Target, the FAS1 domain-containing protein YDR262W of Saccharomyces cerevisiae: KNVVNLITFKDSNGKLHKRLAPEEIPPRLHNSQVNSYPLGYKGMRDFSRPAVNLDDILGTQQRKQQEFLAELSPLSLESKLSLVNEVQIFASYVRNDVETYNKVSDPNEDLIIIAPTNRAVSQLTLKPWQFPNNIDKLESDGATEKELDTAIQENISKFVRSHIVVYNDDKNSYKKVSPGCTLLQSIDFTESKKSDSETGGDILLKKEGEVYYVASSRDEKFHAVESIENGSNGVILMVDFTLVGP

Starting nanobody, numbered sequentially along its chain: AVQLQASGGGFVQPGGSLRLSCAASGRMFSKKAMGWFRQAPGKEREFVSAISSSGGSTYYADSVKGRFTISRDNSKNTVYLQMNSLRAEDTATYYCAKDLYAADSYYFDQWGQGTQVTVSS

Backbone model:
């Protein structure tokens, strides 16, 4: 009600502009503005490496490689995130984390981004910059501005990295649980590597019928993927929940 | 909740200038984008200008580009809107707003009380 957002569009000269989001957002409205990736990407990709294919990860129905490649967009996942208004908050956090931003812009990466909607992020009782480091407590305990900035950056980075999987990291990034259900490792999970527990990942991906589902492996509450955006270096799965919370 | 106090409005002749200020409380001001919006009676709220948390990026609605300048002073937790070459169509209540998230998301959920700007001869 009192919440308004600005969306970003790029003019013909590549300059970025902002305007109020439309009151009614048409589904799948594609912004015609593009980054400068499209031509060079295809020439640089090694076709002996498969693009991200969710059915391959799940061990279910396989597509021919030609058909999958025909679905590839010339736009990077960074460009796609900038165009999907429904994930604007998450996209802003990705831009704030330099290492992640570099990966989503990198034509040699293959990523799975599980992108929470603005609604999902807005429903959190704490904003992603407020946890797991308790910013209010740090401030009341007299933390310096530098200490607060570091803690906030750590919170944002952890949130973003909990939603992104590096697919081309081979079998270290996923483990099949059963036909049609696979355990994935987020970047945050692999960087934390603190448990020798039997859990081989923090994200579950499942397919039932023609619909894909995602859950945190900790609670196994599956949510349907609301849309899938293919990019030149991976795929975005839009979901109406967050994989981590306060 | 953070309190936002917009000030600096008034009556001005066409072609004149005004400078609006918006003071905010809290330590997180420097981590949040800020925006200016306006609403004339019987019309919907419209975007005027926005500025990134660092001040490094600024944005303007087409109707005010070249005439209005947004700036911020993070040491004073204040954002400013310098309005030049004012026109009757700029008459409105002006509101400042604060970014919901600490990553320049430009998602505004905290609003100040407005300040009236009236441009008439």

Every structure and binding outcome described here was computed, not measured.

Introducing Y106Q gave a decline in predicted binding. In the binder's CDR3, Y106 had formed a backbone hydrogen bond with target L6 and rested against L6 and K18. With glutamine, the binder could not be placed reliably, which suggested that the ring's broad surface mattered as well as the backbone pairing.

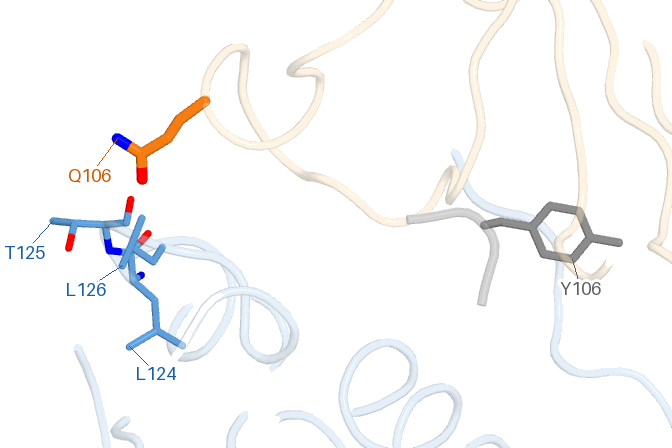
Y106Q, with the old binder overlaid on the new pose, the old side chain in gray, the new one in orange, and target L124, T125 and L126 in blue. Only one of the repeated predictions is pictured each time, with dashes for its possible hydrogen bonds; the text follows the consensus of the predictions, so the two can differ.

Y106S, also made in the starting design, was expected to weaken the complex. No dependable pose emerged. Serine, like glutamine, is polar and lacks a ring, so it probably could not replace tyrosine against target L6 and the aliphatic stem of K18.

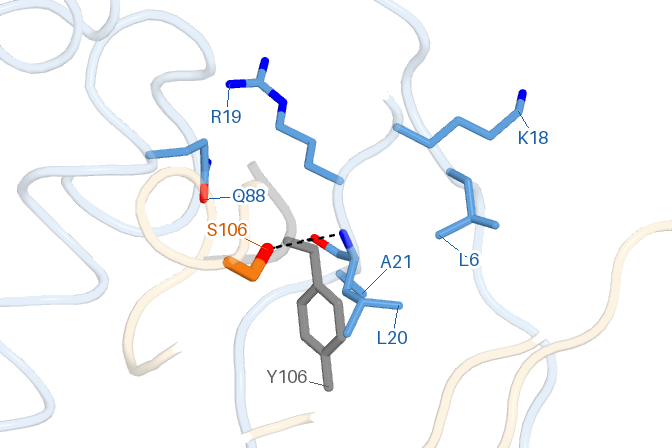
Y106S, shown with target L6, K18, R19 and L20.

Under A103L, the predicted affinity of the starting design moved downward. The small CDR3 alanine had fitted against S92, Y93 and N96 on a target helix. Leucine may have been too bulky for that spot, although the resulting pose was too uncertain to show it.

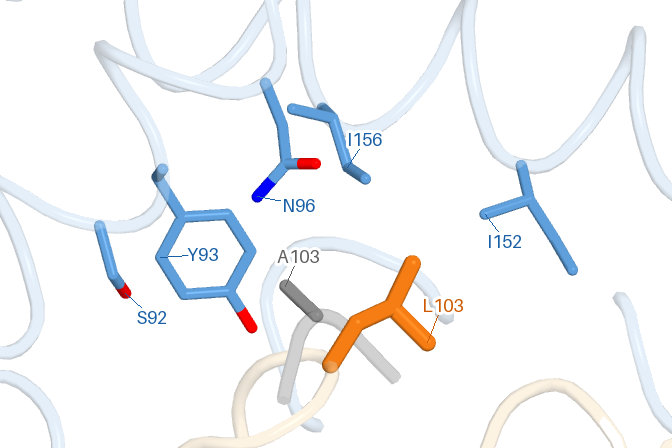
A103L, shown with target S92, Y93 and N96.

When A103S was introduced into the starting design, modelled binding improved. Serine stayed against target S92 and Y93 and added a hydrogen bond to S92, apparently supplying a polar partner with little extra bulk. Nearby, binder S105 gained contact with target I89, and binder Y107 gained a hydrogen bond to target N5. A103S was carried forward.

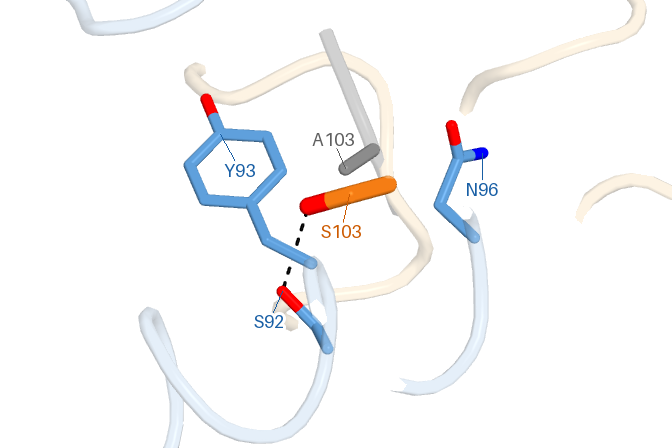
A103S, shown with target S92, Y93 and N96.

With Y59S+S103Q+Y107S, the binder was predicted to grip the target far worse than the best design so far. Y59 in CDR2 had lain against target H17 and K18, and S103 had bonded to target S92. Y107 in CDR3 had contacted target Q88 and I89 and hydrogen-bonded to N5 and N118. Removing two rings and enlarging position 103 left no reliable pose, and no single edit could be blamed.

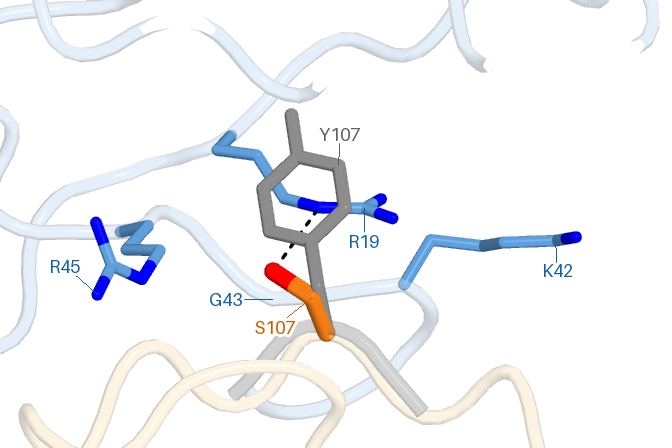
Y107S with target R19, K42, G43 and R45, the old binder overlaid on the new pose.

Introducing K31Q+Y107I+D109W into the A103S design brought a steep decline in computed binding. In that design, K31 in CDR1 had no consistent partner, and D109 in CDR3 only grazed target K1, N2 and V3. Isoleucine cannot reproduce the side-chain hydrogen bonding of Y107, which offered one explanation, but the edits came together and the new placement was uncertain.

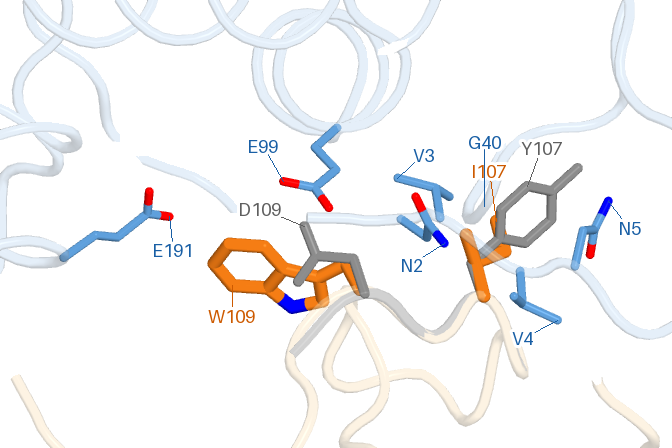
Y107I+D109W with target N2, V3, V4 and N5, the old binder overlaid on the new pose.

M28I+K31R+Q110Y was expected to strengthen the complex greatly over A103S alone. In CDR1, M28 had touched target I152, whereas I28 reached both W129 and I152. R31 formed a salt bridge with target D149, hydrogen-bonded to its backbone and to Q153, and leaned on I152. Arginine's guanidinium group can serve more partners at once than lysine's amine.

In CDR3, where Q110 had made no lasting contact, Y110 paired its backbone with target N2 and lay against N2 and V4. Binder R27 lost its salt bridge to target E139, and binder S105 lost contact with target I89. The credit could not be divided among the edits, and all three were carried forward.

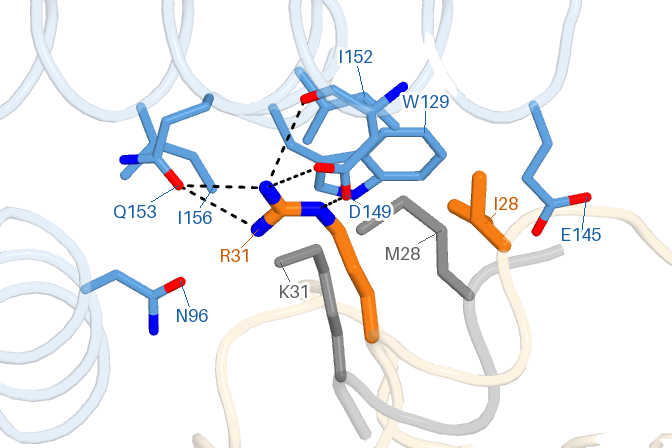
M28I+K31R, shown with target W129, D149, I152 and Q153.

Under R27M, predicted affinity fell sharply from the best design so far. This CDR1 arginine had formed a salt bridge with target E145, hydrogen-bonded to the backbone of A143 and touched L148. Methionine offers a long nonpolar chain without the charge or hydrogen-bond donors, which probably explained why the binder no longer settled convincingly.

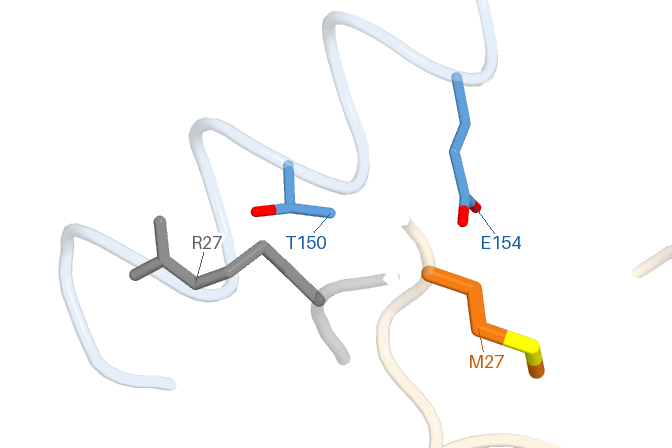
R27M with target T150 and E154, the old binder overlaid on the new pose.

When Y101W was introduced into the best design so far, modelled binding declined steeply. Y101 in CDR3 had nestled among target I89, Y93, V121, K127 and P128, with its backbone hydrogen-bonded to Y93. Tryptophan gave no trustworthy pose, suggesting that the larger indole did not suit a site that held tyrosine well.

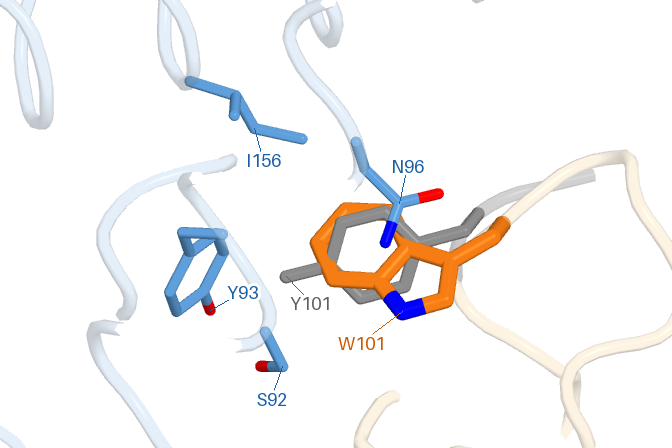
Y101W with target S92, Y93, N96 and I156, the old binder overlaid on the new pose.

With D109S, the binder was predicted to hold the target far more weakly. D109 had only brushed target N2 and V3, yet its replacement left the pose unresolved. The contacts did not explain this result.

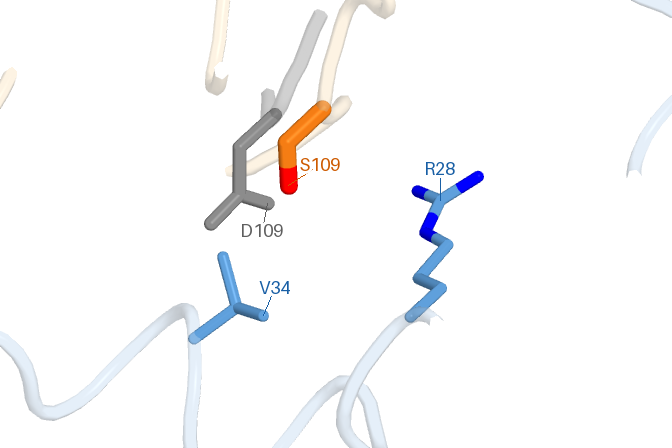
D109S with target R28 and V34, the old binder overlaid on the new pose.

Introducing I28M+A102S+Y110Q produced a large drop in computed binding. Two edits reversed earlier changes, removing the isoleucine that met target W129 and I152 and the tyrosine that met N2 and V4. The third put a hydroxyl where A102 in CDR3 had touched target W129. Poorer nonpolar packing was plausible, but no reliable pose emerged and the effects could not be separated.

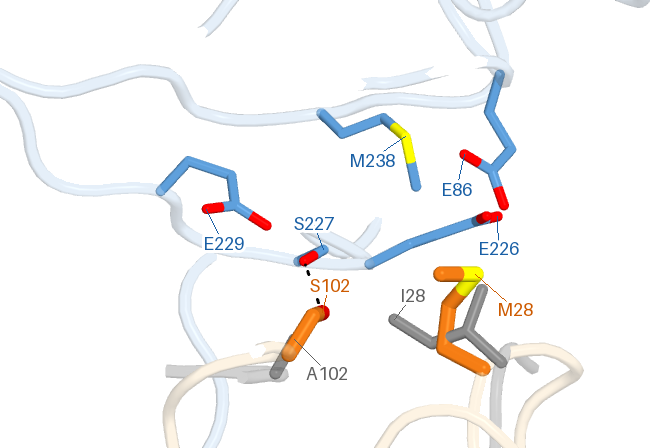
I28M+A102S with target E86, E226, S227, E229 and M238, the old binder overlaid on the new pose.

K32F was expected to strengthen the complex relative to the best design so far. The CDR1 lysine had no regular target contact, whereas phenylalanine settled against target W129. Its ring probably extended the nonpolar patch that binder I28 and A102 already presented to that tryptophan. K32F was carried forward.

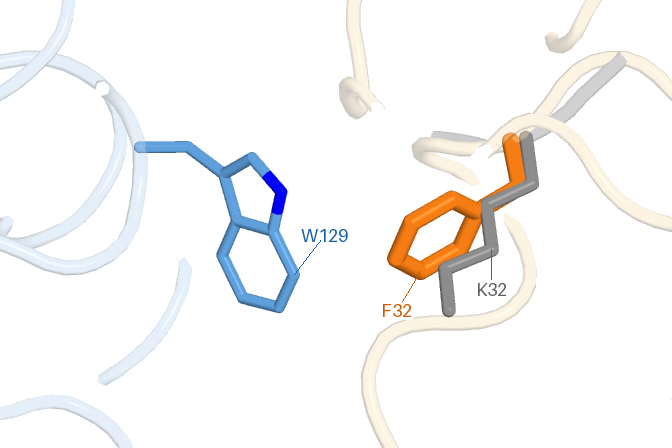
K32F, shown with target W129.

Under I28L+A102W, predicted affinity moved far below that of the K32F design. W102 kept the contact with target W129 and reached I152 and I156, but L28 only skimmed D149 and I152, where I28 had engaged W129, L148 and I152. Binder S103 gained contacts with target N96, as did framework F47 with target K18. However, binder R27 lost target L148, and R31 lost target I152 and the bond to the D149 backbone. The tryptophan may have crowded CDR1 away, although the leucine could also have been responsible.

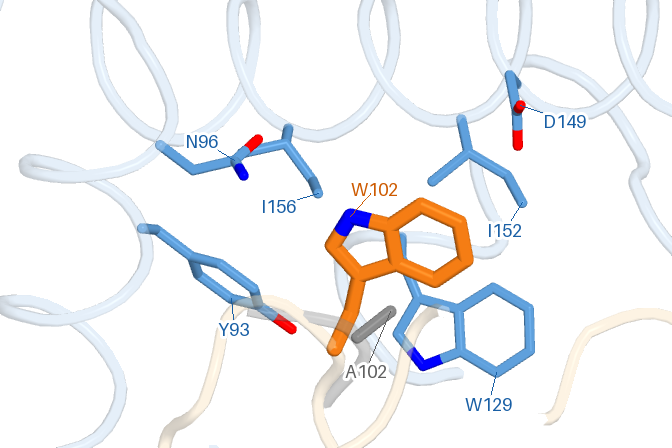
A102W, shown with target W129, D149, I152 and I156.

When R31F was introduced into the best design so far, modelled binding declined greatly. R31 had paired its charge with target D149, hydrogen-bonded to N96, Q153 and the D149 backbone, and touched I152. The binder shifted, placing F31 against target L204 and F222, while binder R27 and I28 lost contacts at the original site. The arginine's polar network had probably helped hold CDR1 in place.

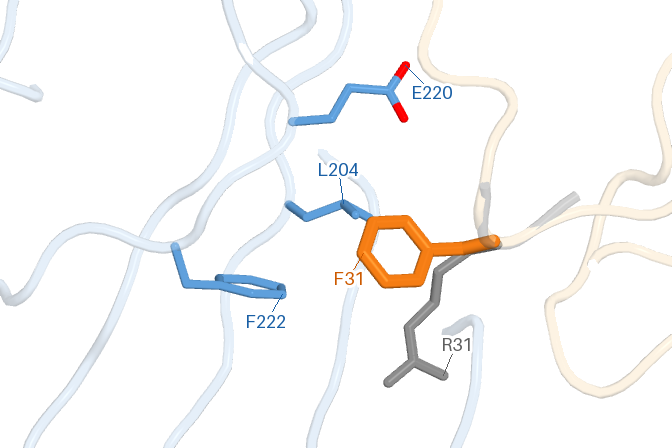
R31F with target L204, E220 and F222, the old binder overlaid on the new pose.

The best design overall, predicted to bind far better than the start, carried M28I+K31R+K32F+A103S+Q110Y: AVQLQASGGGFVQPGGSLRLSCAASGRIFSRFAMGWFRQAPGKEREFVSAISSSGGSTYYADSVKGRFTISRDNSKNTVYLQMNSLRAEDTATYYCAKDLYASDSYYFDYWGQGTQVTVSS

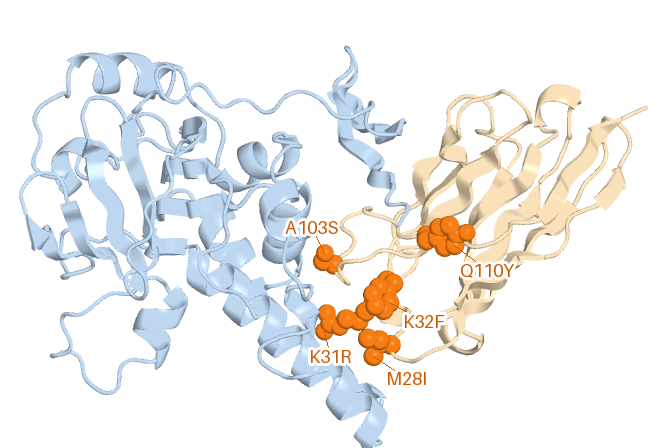
The final complex, with the target in pale blue, the binder in pale orange, and side chains that differ from the start as orange spheres.

The predictions favored a CDR3 with tyrosine at 101, among target I89, Y93 and P128, and at 106, against target L6 and K18. They also favored binder Y107 near target N118 and Y110 beside target N2, though these were changed only in combinations. The backbones of binder Y106, F108 and Y110 paired with the target's N-terminal segment, while framework F37 and F47 covered target L6 and L20. Binder position 103 did best with a small hydrogen-bonding serine.

In CDR1, the predictions favored arginines at 27 and 31, facing target E145 and D149, and nonpolar I28 and F32 joining the small A102 around target W129. They disfavored hydrophobic replacements for those arginines, glutamine or serine at 106, extra bulk at 101 or 103 and possibly 102, and serine in place of D109, however marginal its contacts looked.